The starting design was a 63-residue helical minibinder set against 60S ribosomal protein L18a.

Target: MPAIHQYQVVGRKAPTESDPNPPAFRMKLFAPNEVLAKSRFWYFLHQMKKMKKTTGEILCLNELREKNKRIVKNYGVWIRYNSRSGTHNMYKEYRDVTLCGAVEQMYAELAGRHRARPRSIQIMRTAILAAKDCKKPNTLQYHDSAIKFPLSHRVPRPANKNQRTVFKASRPTTFRN

Starting design: SYEDMSTKELTERVKEYVELKGLDKEVVNKVLNNEDMDGDEMDAAHEYFEDAFYAVLEYLEQQ

Modelled complex:
Amino acid sequence: MPAIHQYQVVGRKAPTESDPNPPAFRMKLFAPNEVLAKSRFWYFLHQMKKMKKTTGEILCLNELREKNKRIVKNYGVWIRYNSRSGTHNMYKEYRDVTLCGAVEQMYAELAGRHRARPRSIQIMRTAILAAKDCKKPNTLQYHDSAIKFPLSHRVPRPANKNQRTVFKASRPTTFRN
Amino acid sequence: SYEDMSTKELTERVKEYVELKGLDKEVVNKVLNNEDMDGDEMDAAHEYFEDAFYAVLEYLEQQ
Repeated sequence: MPAIHQYQVVGRKAPTESDPNPPAFRMKLFAPNEVLAKSRFWYFLHQMKKMKKTTGEILCLNELREKNKRIVKNYGVWIRYNSRSGTHNMYKEYRDVTLCGAVEQMYAELAGRHRARPRSIQIMRTAILAAKDCKKPNTLQYHDSAIKFPLSHRVPRPANKNQRTVFKASRPTTFRN
Repeated sequence: SYEDMSTKELTERVKEYVELKGLDKEVVNKVLNNEDMDGDEMDAAHEYFEDAFYAVLEYLEQQ
């Protein structure tokens, strides 16, 4: 699974003499690079019926970076998945230091469970969740104040040294030895 | 190894892979060059491009 980045893409229908100032559309997307981000932008605009035909122009493409990569957060992800049997809506929760990391976990899970390709998965909404707003068992177990020992699980490992320092500082060690 | 490639380098590798594997280079180039397409062609072209692009990334990862 390639590393996923978040992009903000702004584009519009190419201006013509009859429509010299068409409306611009802005979309936040997840893709492994800018090339695929542009392709996904046009594809989703067409799927949402916001652009029927014609070549548009990209006005802006920027990579959005996580503000704080040292804090583990709970991410909620609202997903639309197209399968051979129909369209399915899903809500998933993930713990990670970055939103892109959470999205990577989502793609890996759906590839394993549903054999879903990234192109068949549309991310409708994402959010950072407070502990009280988490609904899934995999995130709720970390909120139990009666936990007597560390939960047996794989600690998420960051992709680089900066993210790794955060996990190292907060991880209990006494039980696993 | 492709994480450090510029957009230009990656685009050239995509074109090379398309030739190597005998993929539809007209469709791939239409997407890469942002060429005009009608609605039916647009959906098919971008779906094809995305599948091909992930295949390129897998190929480059094995290098």

All structures and binding outcomes here were predicted by computer, and none was measured.

The binder rested mainly on its third helix, which ran from the target's Trp42 and Tyr43, across Val35 and Leu36, to Pro2 and Pro32. Acidic side chains on that helix met the target's Arg40, Arg117 and Arg119, while the preceding loop lay beside target Thr55. Each design was made from the best one so far, the template.

## Design 1: D43Y/F53M

In the third helix, binder Asp43 touched target Tyr43 and hydrogen-bonded to target His46, while binder Phe53 lay against the target's Asn33, Val35 and Leu36. Editing both gave a better predicted binder, which became the template. Met53 kept the same partners, and the new tyrosine spread across target Tyr43, His46 and Gln47. Broader packing may have helped, though this design could not separate the edits.

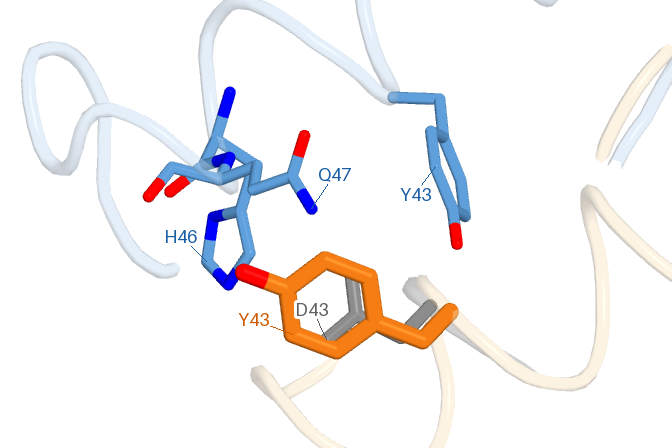
D43Y, with the old side chain gray, the new one orange, and target Tyr43, His46 and Gln47 blue. Only one of the repeated predictions is pictured each time, with dashes for its possible hydrogen bonds; only those that persist from model to model count as bonds in the text.

## Design 2: L57M

Further along, binder Leu57 sat against target Pro2 and Pro32. Methionine was inferior by the score. It reached both prolines, but contacts elsewhere lapsed, including binder Glu47's salt bridge to target Arg119. Branched leucine perhaps seated the helix better.

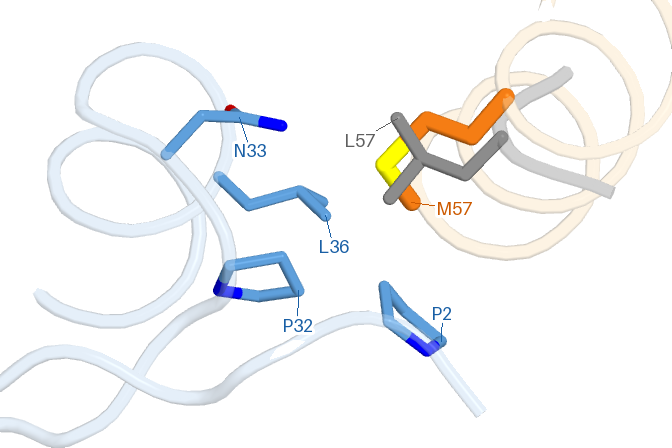
L57M beside target Pro2, Pro32, Asn33 and Leu36.

## Design 3: D38E

Asp38, in the binder's loop, had no stable contact in the template. Glutamate was superior by the score and was carried forward. It lay against target Lys53, plausibly because the longer acid could reach that positive side chain.

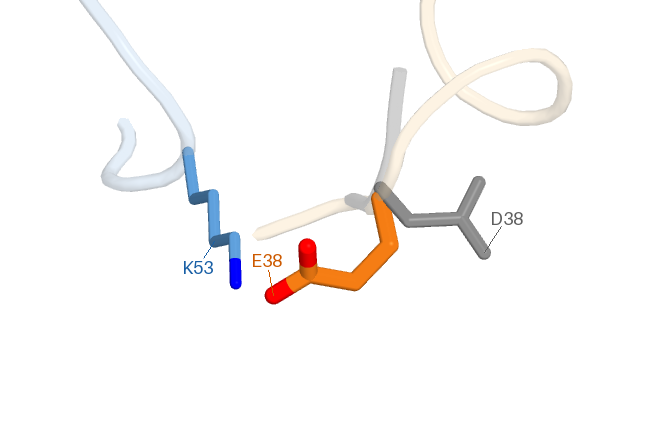
D38E near target Lys53.

## Design 4: M42F

Binder Met42 nestled against target Trp42 and His46. Phenylalanine made a far poorer predicted binder. The ring kept both neighbours, but hydrogen bonds to target Glu34 and Gly56 disappeared elsewhere, suggesting that its rigid bulk disturbed the fit.

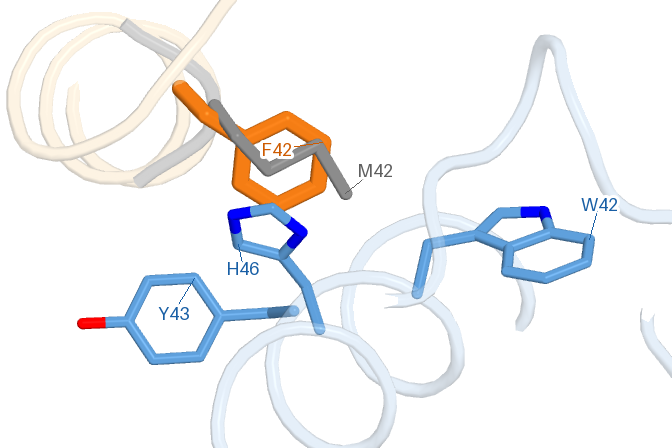
M42F with target Trp42, Tyr43 and His46.

## Design 5: D36E/M53F

The binder's Asp36 touched target Thr54 and hydrogen-bonded to the Thr55 backbone; its Met53 covered target Asn33, Val35 and Leu36. By the score, this pair was far inferior. No reliable binding arrangement emerged, leaving neither edit individually to blame.

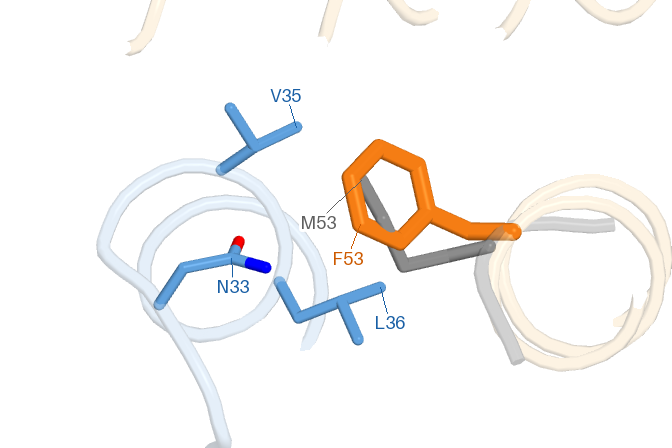
M53F facing target Asn33, Val35 and Leu36.

## Design 6: Y2K

Near the binder's amino terminus, Tyr2 only grazed target Pro2. The lysine version was a poorer predicted binder. Lysine found no lasting partner, and so small a contact change did not explain the result.

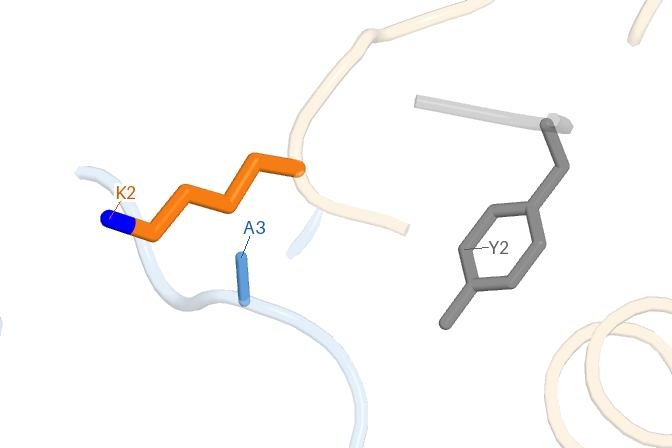
Y2K near target Ala3, with the old binder overlaid on the new pose.

## Design 7: D36N

This edit removed the charge from binder Asp36, beside target Thr54 and Thr55. It proved inferior by the score, although asparagine hydrogen-bonded to the backbone of target Lys53 and Thr54. Negative charge may have suited this lysine-bearing stretch.

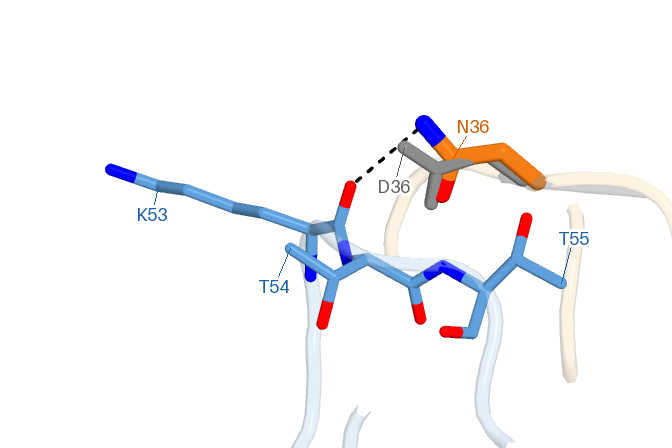
D36N alongside target Lys53, Thr54 and Thr55.

## Design 8: D51H/M53E

Binder Asp51 formed salt bridges with target Arg117 and Arg119, and binder Met53 covered the patch around target Val35. Replacing both produced a much poorer predicted binder, with no dependable placement. Losing the bridges, putting charge on a greasy patch, or both could have been responsible.

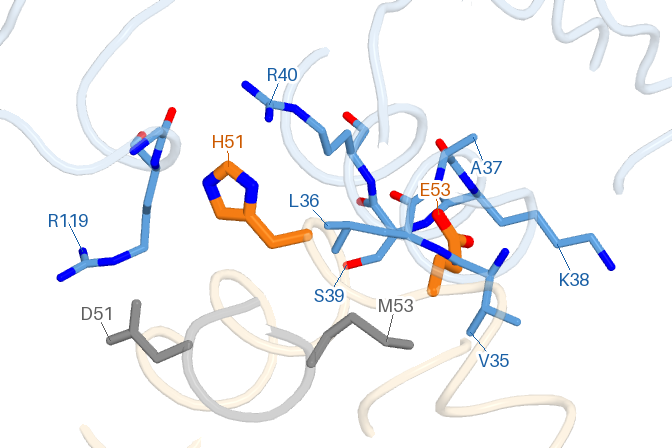
D51H/M53E overlaid on the earlier pose, with target Val35 through Arg40, Pro118 and Arg119.

## Design 9: Y43E

The binder's Tyr43 spanned target Tyr43, His46 and Gln47. Glutamate there was far inferior by the score. It hydrogen-bonded to target His46 and still touched target Tyr43, but lost Gln47. A polar bond apparently could not replace the ring's broad surface.

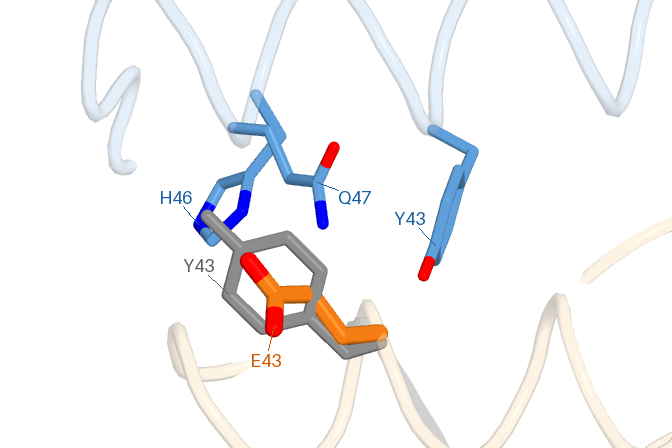
Y43E against target Tyr43, His46 and Gln47.

## Design 10: Y2I/E50I

Binder Tyr2 brushed target Pro2, while binder Glu50 touched target Leu36 and Arg119 and paired with Arg40. Two isoleucines made a far poorer predicted binder. Ile2 had no steady partner; Ile50 touched the glutamate's neighbours without the salt bridge. A nonpolar group may have been ill suited among arginines, though neither edit was tested alone.

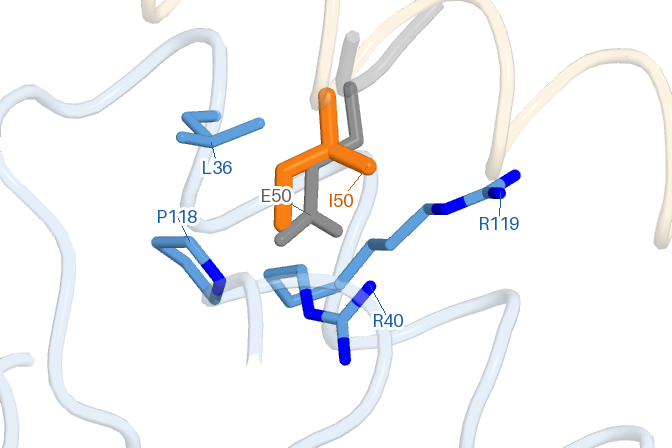
E50I among target Leu36, Arg40, Pro118 and Arg119.

## Design 11: N34Y

From the binder's loop, Asn34 hydrogen-bonded to target Trp42 and the Gly56 backbone. Tyrosine was greatly inferior by the score. It merely skimmed target Ser39, and the binder shifted, probably because the ring could not fit where the small amide had bonded.

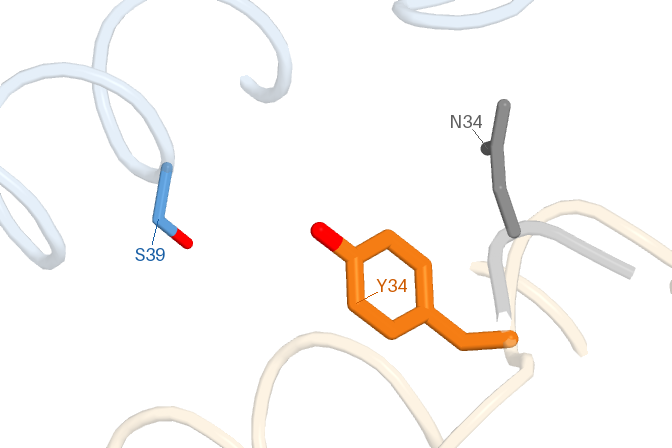
N34Y near target Ser39, with the old binder overlaid on the new pose.

## Design 12: M53Q

Binder Met53 lay on target Asn33, Val35 and Leu36. With glutamine, the design was a much poorer predicted binder and could not be placed with confidence. The side chains are similar in length, so polarity was the likely problem.

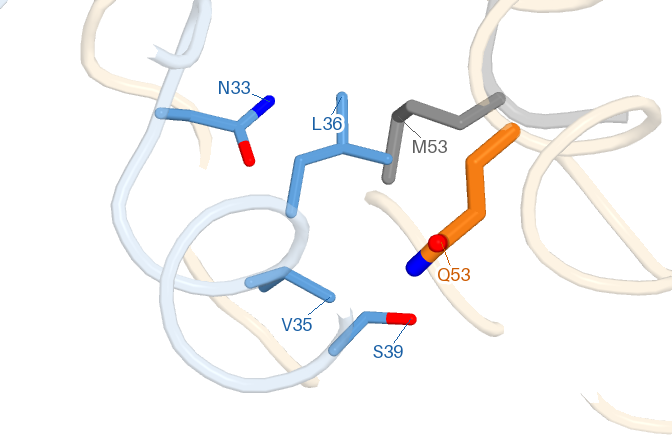
M53Q with target Asn33, Val35, Leu36 and Ser39.

## Design 13: E50N

Binder Glu50 bridged to target Arg40 while touching Leu36 and Arg119. Asparagine was superior by the score and joined the template. It kept the packing and gave up the salt bridge, which was evidently dispensable. A compact polar group may have fitted more comfortably, though the contacts did not show why.

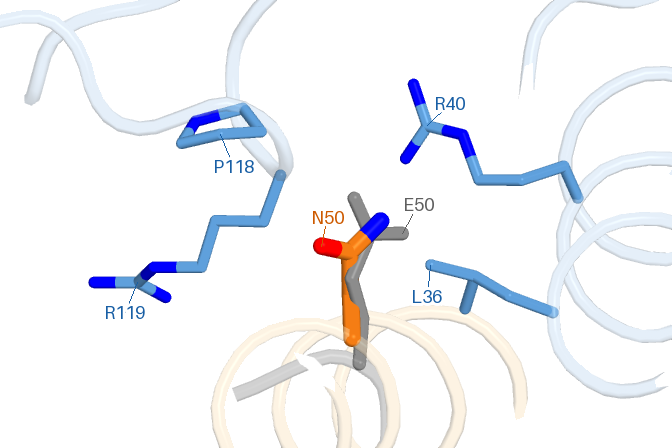
E50N beside target Leu36, Arg40, Pro118 and Arg119.

## Design 14: Y43E/M53F

Binder Tyr43 covered target Tyr43, His46 and Gln47, and binder Met53 the patch at target Val35. Changing both yielded a far poorer predicted binder. Phenylalanine kept methionine's partners, while glutamate hydrogen-bonded to target Gln47 but left His46. As in design 9, losing the tyrosine probably contributed.

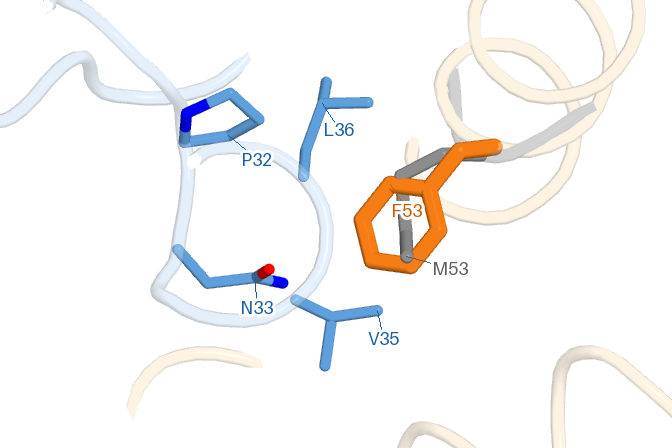
M53F near target Pro32, Asn33, Val35 and Leu36.

## Design 15: T7R/Y54M

Thr7, in the binder's first helix, scarcely met target Glu34 and Val35, whereas binder Tyr54 sat among target Met1, Pro2, Pro32, Leu36 and Pro118. The result was far inferior by the score, without a trustworthy pose. Losing the well-packed ring seemed the likelier cause, but the arginine could not be excluded.

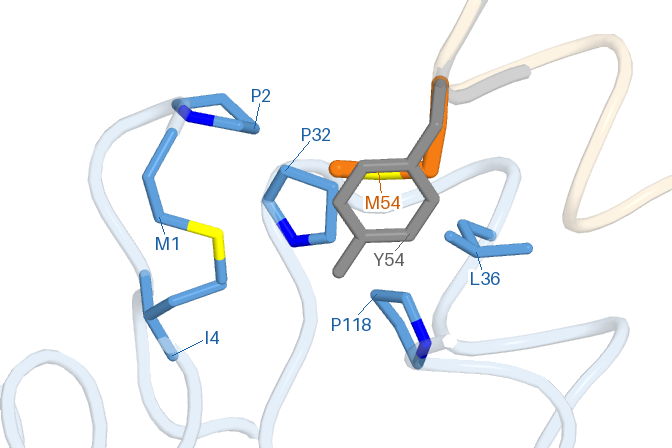
Y54M overlaid on the earlier pose, with target Met1, Pro2, Ile4, Pro32, Leu36 and Pro118.

## Design 16: F49S/N50V

Binder Phe49 pressed on target Val35, Leu36 and Ser39, and binder Asn50 on target Leu36 and Arg119. A much poorer predicted binder resulted, its position uncertain. Serine presumably left hydrophobic surface uncovered, and valine's lack of polarity may have added to the cost.

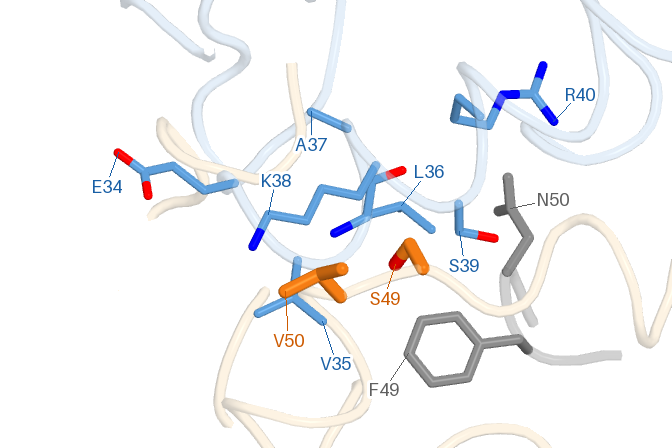
F49S/N50V overlaid on the earlier pose, with target Glu34 through Arg40.

## Design 17: Y43D/N50E

These edits restored starting acids in place of binder Tyr43, on target Tyr43, His46 and Gln47, and binder Asn50, on target Leu36 and Arg119. The reversal was far inferior by the score. Aspartate hydrogen-bonded to target His46 and Gln47, and the bridge to target Arg40 returned. Again, added polar bonds seemed not to compensate for lost packing.

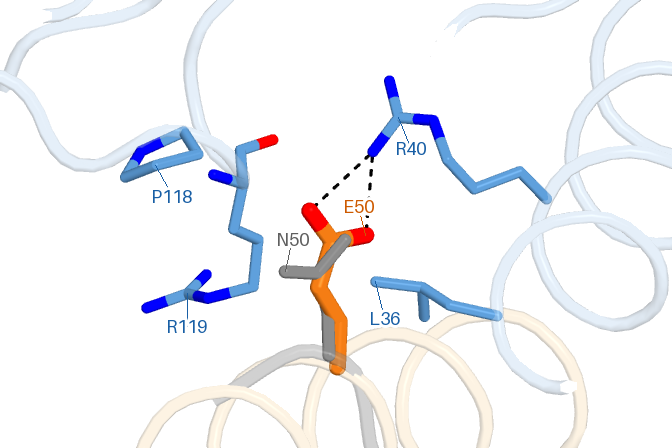
N50E among target Leu36, Arg40, Pro118 and Arg119.

## Design 18: M53F

Here only binder Met53, on target Asn33, Val35 and Leu36, reverted. Phenylalanine gave a far poorer predicted binder with no convincing pose. This isolated methionine's value, suggesting that the patch preferred a flexible hydrophobic chain to a rigid ring.

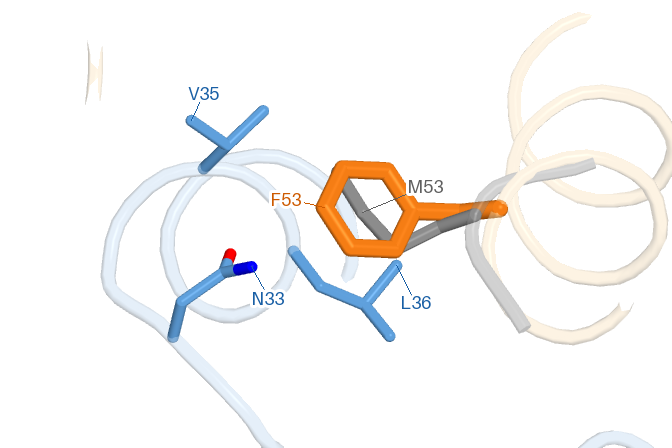
M53F beside target Asn33, Val35 and Leu36.

## What the predictions favored

Design 13 was the best overall. It carried D38E/D43Y/E50N/F53M and was a far better predicted binder than the start.

Final design: SYEDMSTKELTERVKEYVELKGLDKEVVNKVLNNEDMEGDEMYAAHEYFNDAMYAVLEYLEQQ

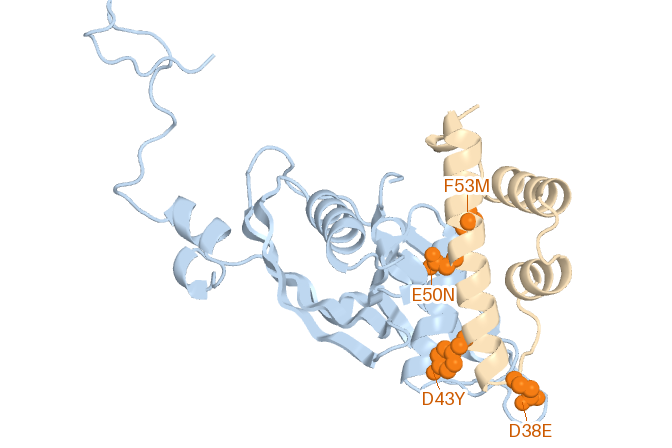
The final complex, with the target pale blue, the binder pale orange, and side chains changed from the start as orange spheres.

The binder's third helix carried the modelled interface. The predictions favored tyrosine at 43 against target Tyr43, His46 and Gln47, methionine at 53 on target Val35 and Leu36, and small, polar asparagine at 50. They also preferred the binder's flexible Met42 and branched Leu57. Binder Phe49 and Tyr54 supplied aromatic packing and Asp51 paired with target arginines, though each was only changed alongside another residue. Binder His46 and Glu47, hydrogen-bonded to target Ser39 and Tyr43 respectively, went untested.

In the binder's loop, the predictions favored a small amide at 34, aspartate at 36 and the longer glutamate at 38. They argued against rings at binder positions 34, 42 and 53, polar groups at 53, and trading the ring at 43 for an acid, even one that gained a hydrogen bond.